# A nanobody against a DUF3805 domain-containing protein

Target, a DUF3805 domain-containing protein: MNNYISRGGWFSFTLANGWTEYDDADDSTYAFWNEAEESWTGNFRITAFQWPNVTDPIVDKASEYITTEVLENTDAQKIILGEYDCAHYKKEFEQEGDHQVIYYWMTGKQNDIFICTFSIDKKQEAMPINARELTSVQNMIASIKII

Starting nanobody, numbered sequentially along the chain: QVQLQESGGGLVQAGGSLTLSCAVSGLYFLLQVMGWFRQAPGKEREFVAAIRLSDGSTYYTDSVKGRFTISRDNAKNTVFLQMNSLKPEDTAVYYCAAQRVFIEGALRSAEVIDYWGQGTQVTVSS

Backbone model:
């Protein structure tokens, strides 16, 4: 388990063993996949945002955003990962023979928002490996710390 | 938490040009991708163009390459679609679309769009 420090140094999380970062060409997005597996088991992404204001203080913008997501998205569930309340749901799409499932966790604290996704081939959804990968992903999300 | 408002549609002769605009209200900073889809009568909504807001990278469906240009003005929270050399086949309702995150391989899929505009009609006559 490795401590991953964001490129701007303002958050960290515990990167699961065997997972490695790849270049997504976006300053706010961090992308990982489990290189220890023989084949692709999906892509985990953290997209991190900070509300574009000074530290004005009393309103927990992240909590408001998450609450609104759960209210406005009837497929969303509120779940807890570590200290984080999350809006959690999934989508499916099929494009030119490619059928994918995308899991979403929207979370954060105060002025910091993390939109986390895990994208897999639909065929993996029912396989035991997917339960293990989801556990790893959720543990990584639960480990997010603001520095 | 984001609202999209299109403008600029209308009637134009084949070979003509139009510029569509999409103004964003609400939480623009949460968006990573904006784009355009279109829907002709009796057909499914289809991808037209997208732009990644961070670096300006653009993506187009083949039938519009070289004729349409997507651009953004991040200071005004607005995305544009310049449509040149219009053909009758371009007749459709054009929808502005936005995604909060860039997801590899899903850019062209309507199922991953987080926010839709109401649509603006473009009609290209012979």
């Amino acid at each position: 388990m490795n401590n991953y420090i964001s490129r701007g140094g303002w958050f960290s999380f515990t990167l699961a063993n065997g997972w490695t970062e790849y270049d997504d060409a976006d300053d706010s997005t961090y992308a990982f996949w489990n290189e220890a597996e023989e084949s692709w088991t999906g892509n985990f992404r953290i997209t991190a945002f900070q509300w574009p204001n000074v530290t004005d203080p009393i309103v927990d913008k992240a909590s408001e955003y998450i609450t609104t997501e759960v209210l406005e998205n009837t497929d969303a569930q509120k779940i807890i990962l570590g200290e984080y309340d999350c809006a959690h749901y999934k989508k499916e799409f099929e494009q030119e023979g490619d059928h994918q499932v995308i899991y979403y966790w929207m979370t954060g604290k105060q002025n910091d928002i993390f939109i986390c996704t895990f994208s897999i081939d639909k065929k993996q959804e029912a396989m035991p490996i997917n339960a293990r990968e989801l556990t790893s992903v959720q543990n990584m999300i639960a480990s997010i710390k603001i520095i | 938490q984001v609202q999209l408002q299109e403008s600029g549609g209308g009637l134009v002769q084949a070979g003509g040009s139009l510029t569509l605009s999409c103004a964003v209200s609400g939480l623009y900073f949460l968006l990573q991708v904006m784009g355009w889809f279109r829907q002709a009568p009796g057909k499914e909504r289809e991808f037209v163009a997208a732009i990644r807001l961070s670096d300006g990278s653009t993506y187009y469906t083949d039938s519009v390459k070289g004729r349409f240009t997507i651009s953004r003005d991040n200071a005004k929270n607005t995305v544009f679609l310049q449509m040149n050399s219009l053909k009758p086949e371009d007749t459709a309702v054009y929808y502005c679309a936005a995604q909060r995150v860039f997801i590899e391989g899903a850019l062209r899929s309507a199922e991953v769009i987080d926010y839709w505009g109401q649509g603006t009609q473009v009609t290209v006559s012979s």

All structures and binding changes described here were computed, with nothing measured in the lab.

## CDR3 and the target's strands

E104W/V112E was predicted to weaken binding to the target sharply. In the starting design, the first baseline, binder Glu104 only grazed target Arg45, while binder Val112 packed against target Phe93. The variant gave no reliable binding pose. A carboxylate is a poor replacement for valine beside an aromatic ring, though the bulky tryptophan may also have contributed.

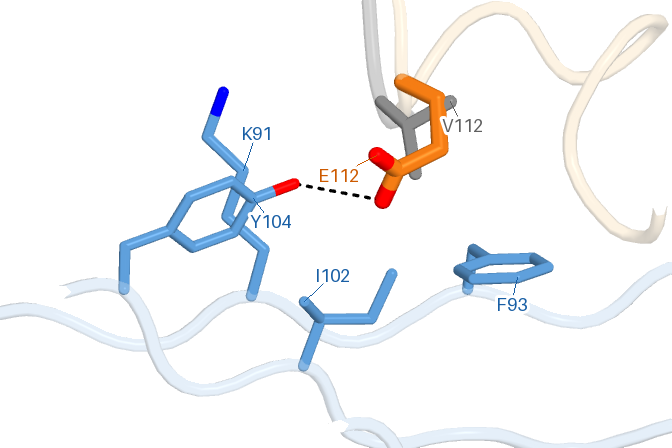
V112E near target Lys91, Phe93, Ile102 and Tyr104, with the old side chain gray, the new one orange and target residues blue. Dashes in these pictures mark polar contacts in a single prediction; some don't hold up in repeat predictions, and the text doesn't count them.

The S54T/I103V form was predicted to perform far worse than the baseline. Binder Ser54, in CDR2, had hydrogen-bonded to target Asp26, and binder Ile103, in CDR3, had rested against target Ile102. Each substitution added or removed just a methyl group, yet the complex could no longer be modelled with confidence. One or both sites may demand a close fit.

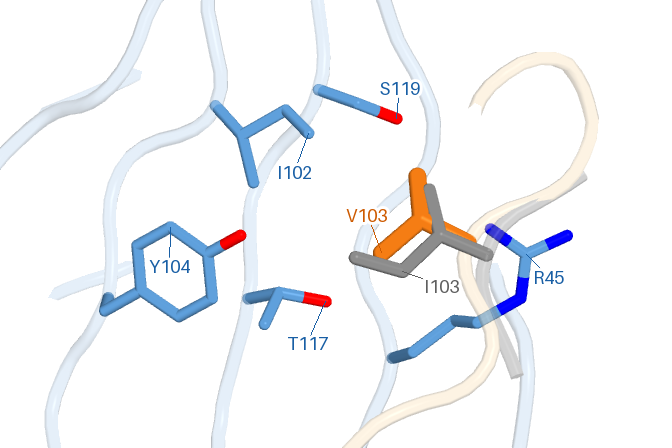
I103V among target Arg45, Ile102, Tyr104, Thr117 and Ser119.

Once F102W/S109A was introduced, the predicted interaction strengthened, and this variant became the baseline. Binder Trp102 stayed at the fringe of target Asp24 and Arg45, like the phenylalanine before it, and binder Ala109 kept the serine's packing on target Phe93. Hydrogen bonds from binder Gln1 to target Glu69 and from binder Gln32 to target Asp26 disappeared. Alanine may suit an aromatic neighbour better than serine, but the contacts did not explain the gain.

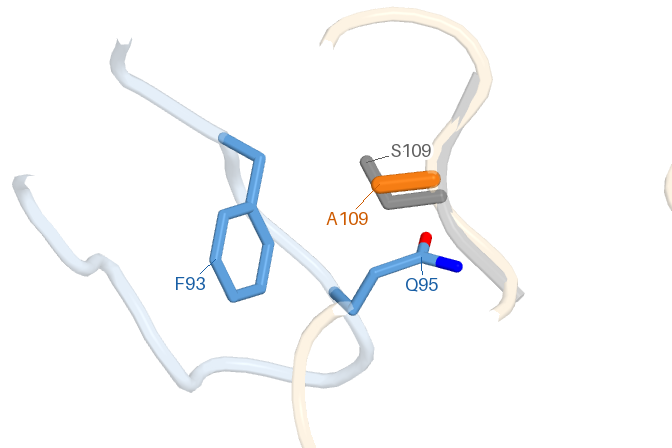
S109A beside target Phe93 and Gln95.

## CDR1, CDR3 and the target's helix

Carrying L27I/D114T, the modelled complex appeared far less stable than the baseline. Binder Leu27, in CDR1, had lain against target Trp51 and Tyr65, and binder Asp114, in CDR3, had formed a salt bridge with target Lys91. No dependable pose emerged. Threonine cannot supply the charge for that bridge, and isoleucine branches nearer the backbone than leucine, so either substitution could have been costly.

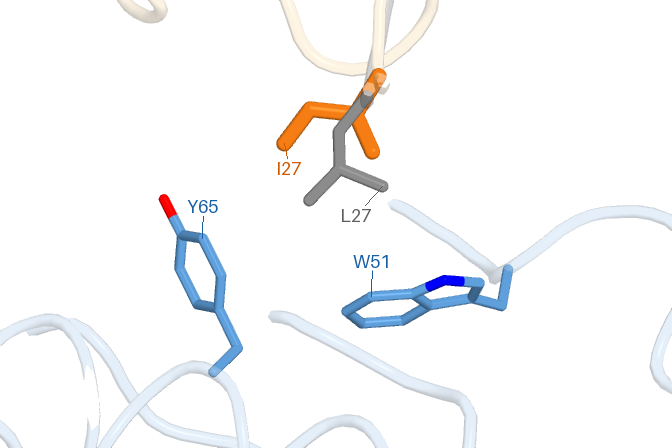
L27I, overlaid on the baseline's pose, with target Trp51 and Tyr65.

L30F/R100K greatly weakened predicted binding. Binder Phe30 packed on target Phe49 and Tyr65, as the leucine had. Binder Lys100 kept the salt bridge to Glu69 in the target's helix but lost the arginine's hydrogen bonds to target Tyr65 and Tyr89 and its packing on target Met106 and Ile115. Binder Arg108 newly touched target Gln95. The visible losses lay at position 100, but that did not establish the cause, since a larger ring at position 30 could fit poorly while retaining the same neighbours.

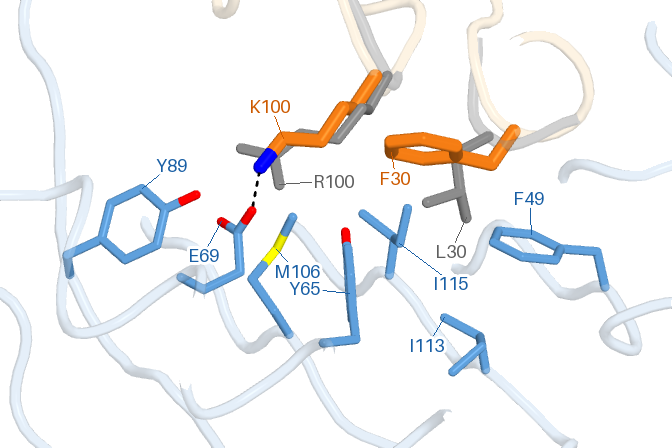
R100K and L30F with target Phe49, Tyr65, Glu69, Tyr89, Met106 and Ile115.

In the prediction, the R100Y/I103T form performed much worse than the baseline. Binder Tyr100 still packed on target Met106 and Ile115, but it met target Glu69 with a hydrogen bond and packing in place of a salt bridge, and no longer bonded to target Tyr65 or Tyr89. Binder Thr103 kept target Ile102 but lost the isoleucine's contact with target Thr117. New contacts from binder Gln1 and Leu30 did not compensate. The missing charge and the smaller, more polar residue at 103 were both plausible causes.

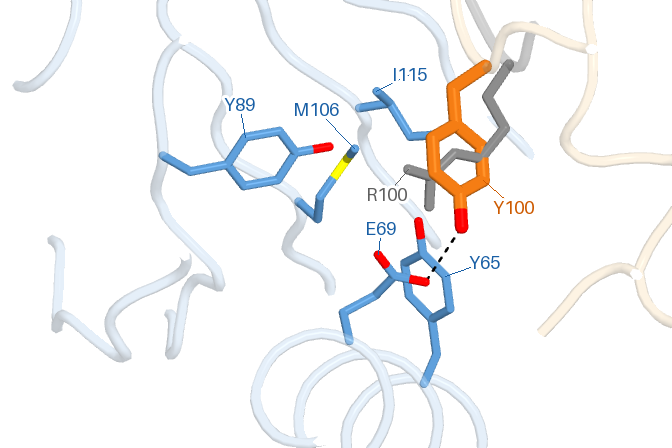
R100Y among target Tyr65, Glu69, Tyr89, Met106 and Ile115.

## The CDR loops around Phe93, Asp24 and Trp51 of the target

With I103H/E111D in place, the computed interaction weakened markedly. Binder His103 retained packing on target Ile102 and Thr117 and added a hydrogen bond to target Arg45. Binder Asp111 touched target Phe93, as the glutamate had, while binder Arg100 lost contact with target Met106. These modest shifts did not account for so large a drop. Position 103 may prefer isoleucine's nonpolar shape, although the shorter acid at 111 could share the blame.

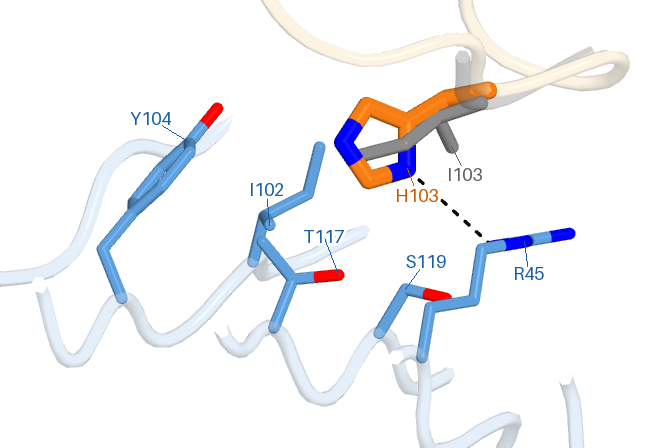
I103H with target Arg45, Ile102, Tyr104, Thr117 and Ser119.

The complex carrying R52I/V112G appeared much less stable than the baseline, with no convincing pose in the prediction. Binder Arg52, in CDR2, had hydrogen-bonded to the backbone of target Asp24 in an acidic loop, which an isoleucine side chain cannot do. Glycine removed the binder's Val112 side chain from target Phe93 and may also have loosened CDR3.

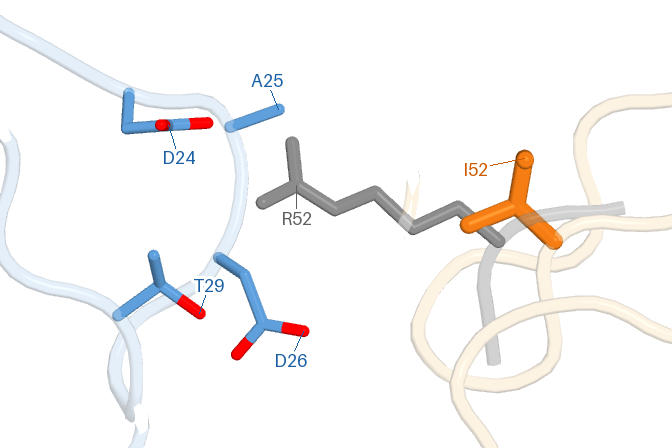
R52I beside target Asp24, Ala25, Asp26 and Thr29.

L27M/E111F was expected to weaken binding severely. Binder Leu27 had packed on target Trp51 and Tyr65, and binder Glu111 on target Phe93, but the variant could not be placed reliably. Methionine and phenylalanine are both plausible partners for aromatic rings, which suggested that shape mattered beyond hydrophobicity at one or both sites.

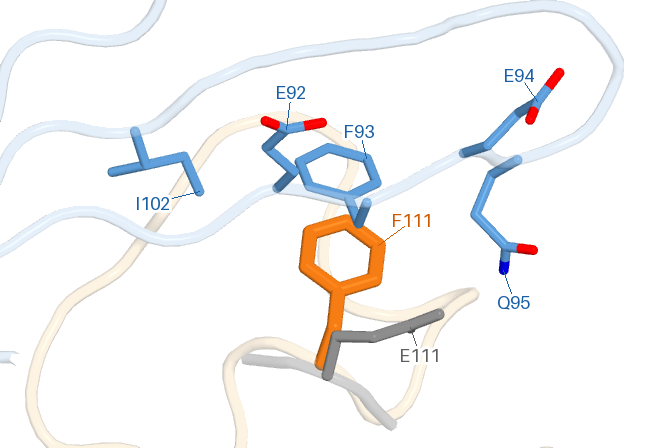
E111F, overlaid on the baseline's pose, with target Glu92, Phe93, Glu94, Gln95 and Ile102.

The W102F/A110V form was predicted to perform on a par with the baseline and was not kept. Either ring at binder position 102 only skimmed target Asp24 and Arg45, and binder position 110 had no consistent target contact as alanine or valine. Elsewhere, binder Phe29, Leu30 and Gln32 gained contacts with target Gln50, Ile113 and Asp26, respectively, without net benefit. Tryptophan therefore seemed dispensable here, hinting that S109A had mattered in the earlier gain.

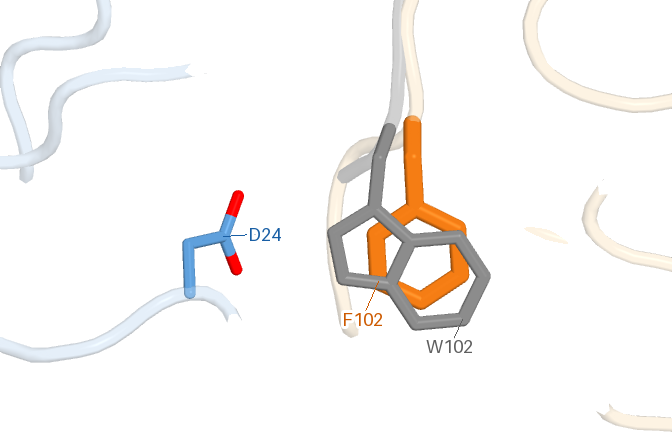
W102F near target Asp24.

Once Q99N/L107I was introduced, the modelled interaction strengthened, and both substitutions entered the baseline. Neither of these CDR3 positions contacted the target consistently, before or after. However, binder Ile103 gained packing on target Arg45, and the backbone of binder Val112 gained a hydrogen bond to target Lys91. The effect was probably indirect, perhaps through the shape of the loop, and could not be assigned to either substitution alone.

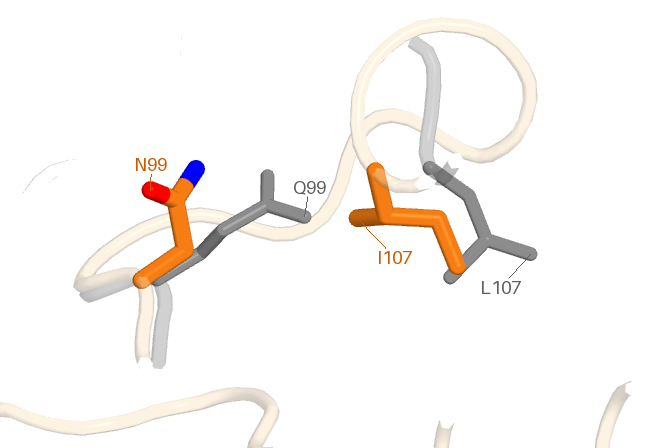
Q99N and L107I, with no target residue near enough to be drawn.

Carrying E111R/V112E, the complex was predicted to be far less stable than the baseline. Binder Glu111 had packed on target Phe93, while binder Val112 had touched target Phe93 and Ile102 and bonded through its backbone to target Lys91. No trustworthy pose remained. Every variant replacing Val112 had fared this way, consistent with a need for a compact nonpolar side chain, although each carried another substitution, here a charge reversal.

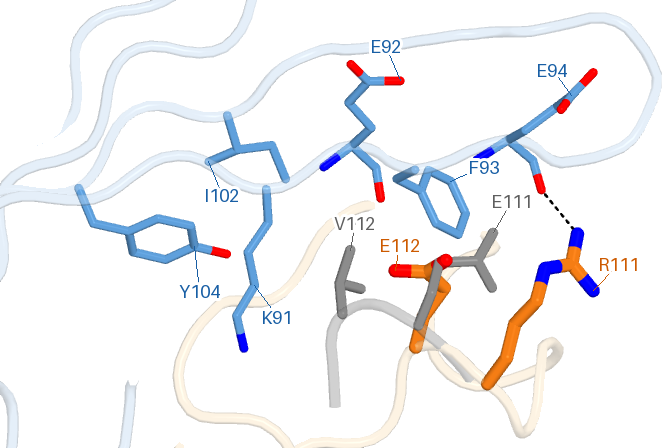
V112E and E111R with target Lys91, Glu92, Phe93, Glu94, Ile102 and Tyr104.

F29N/A109M weakened predicted binding by a wide margin and left the pose uncertain. Binder Phe29, in CDR1, had nestled against target Phe49, Trp51 and Pro52, a ring-rich surface that a small polar asparagine would cover poorly. Methionine may also have been too long for the place where binder Ala109 met target Phe93.

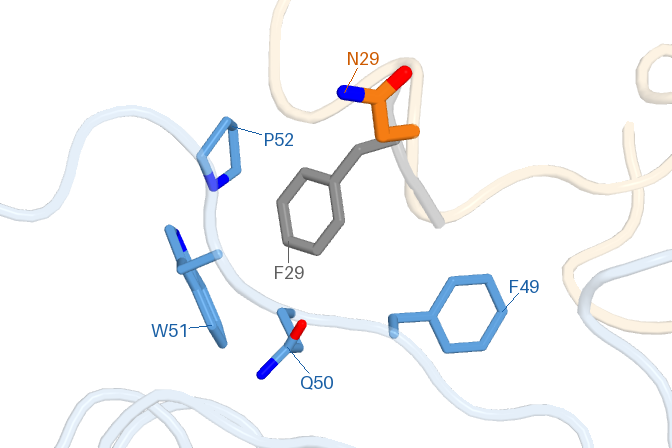
F29N, overlaid on the baseline's pose, with target Phe49, Gln50, Trp51 and Pro52.

The F29H/S54G form was computed to perform worse than the baseline. Binder His29 merely brushed target Phe49, giving up the phenylalanine's packing on target Trp51 and Pro52, and binder Gly54 lacked the serine's hydrogen bond to target Asp26. Binder Leu27 and Leu30 lost contact with target Tyr65, binder Gln32 shifted from target Thr47 toward Asp26 and Thr29, and binder Ala109 picked up target Gln95. A more polar ring may have unsettled CDR1 as a whole, with the missing serine hydroxyl possibly adding to the cost.

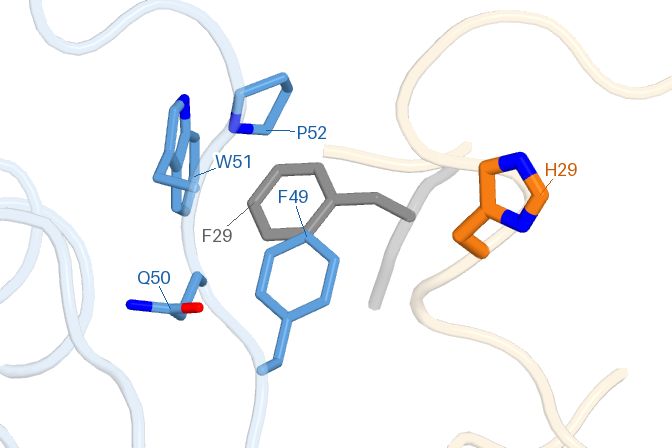
F29H beside target Phe49, Gln50, Trp51 and Pro52.

## CDR3 and the target's charged residues

With R100K/W102F introduced, the predicted interaction persisted essentially unaltered, and the baseline was retained. Binder Lys100 kept the salt bridge to target Glu69 and packing on target Met106, but lost the arginine's contacts with target Tyr65, Tyr89 and Ile115. Binder position 102 remained peripheral. Binder Tyr115 gained a hydrogen bond to target Glu72, while binder Leu27, Gln32 and Val112 each gave up some contact. Positive charge at 100 thus seemed to suffice here, casting suspicion on L30F for the earlier drop, although the baselines differed.

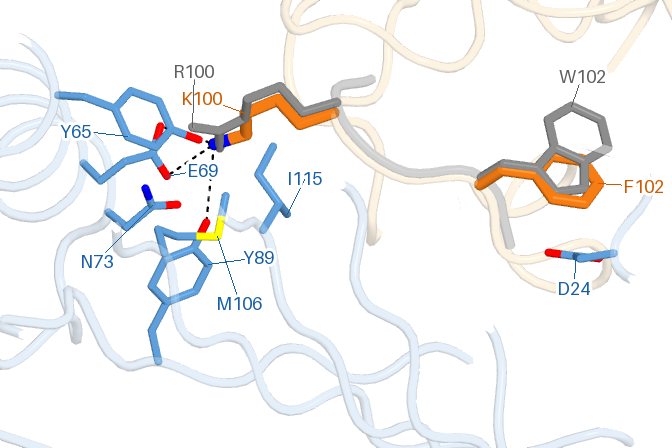
R100K and W102F with target Asp24, Tyr65, Glu69, Tyr89, Met106 and Ile115.

Carrying E104P/G105R, the modelled complex appeared more stable than the baseline, and both substitutions were kept. Binder Gly105 had only grazed target Phe93 and Gln95, whereas Arg105 formed a salt bridge with target Asp98. Binder Pro104 lightly touched target Arg45, replacing a glutamate with no consistent contact. The backbone of binder Trp102 gained a hydrogen bond to target Arg45, and that of binder Val112 lost its bond to target Lys91. The new charge pair and a stiffer loop could both have helped.

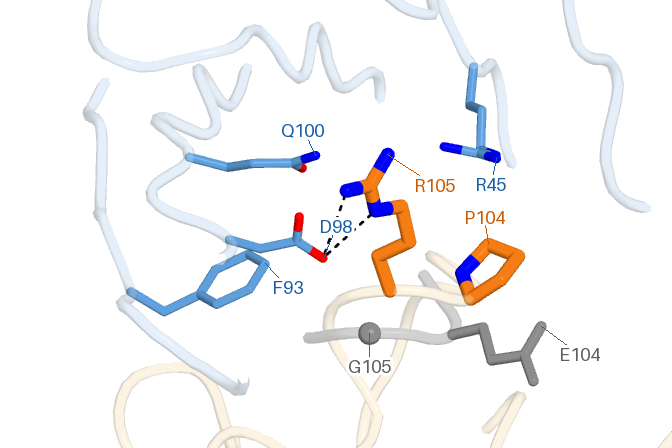
G105R and E104P with target Arg45, Phe93, Asp98 and Gln100.

## What the target favors

The best design combined Q99N, F102W, E104P, G105R, L107I and S109A, all in CDR3. It was predicted to bind far better than the start, with a confidently modelled interface.

Its sequence: QVQLQESGGGLVQAGGSLTLSCAVSGLYFLLQVMGWFRQAPGKEREFVAAIRLSDGSTYYTDSVKGRFTISRDNAKNTVFLQMNSLKPEDTAVYYCAANRVWIPRAIRAAEVIDYWGQGTQVTVSS

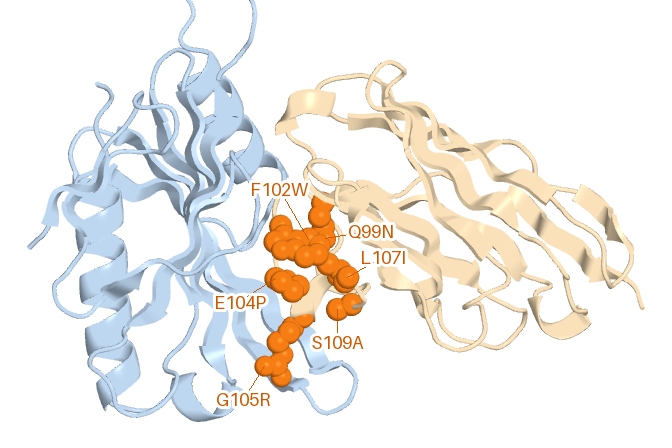
The whole final complex, with the target pale blue, the binder pale orange and side chains that differ from the start as orange spheres.

The predictions favor nonpolar side chains of the right shape on two surfaces. In CDR1, binder Leu27, Phe29 and Leu30 covered target Phe49, Trp51, Pro52 and Tyr65. In CDR3, binder Ala106, Ala109, Glu111 and Val112 gathered around target Phe93, while binder Val101 and Ile103 together covered target Ile102, Ile115 and Thr117.

Around these surfaces, they favor complementary charges: arginine or lysine at binder position 100 for target Glu69, binder Arg105 for target Asp98, binder Asp114 for target Lys91, and binder Arg52, alongside the hydroxyl of Ser54, for the target's Asp24 and Asp26 loop.

The predictions argue against polar replacements at binder positions 29 and 103, charge or glycine at 112, loss of the paired charges, and even conservative reshaping at 27, 30, 103 or 111. Because substitutions came in pairs, these preferences remain inferences. The gains came from CDR3 variants that left the main hydrophobic side chains intact and altered peripheral or non-contacting positions.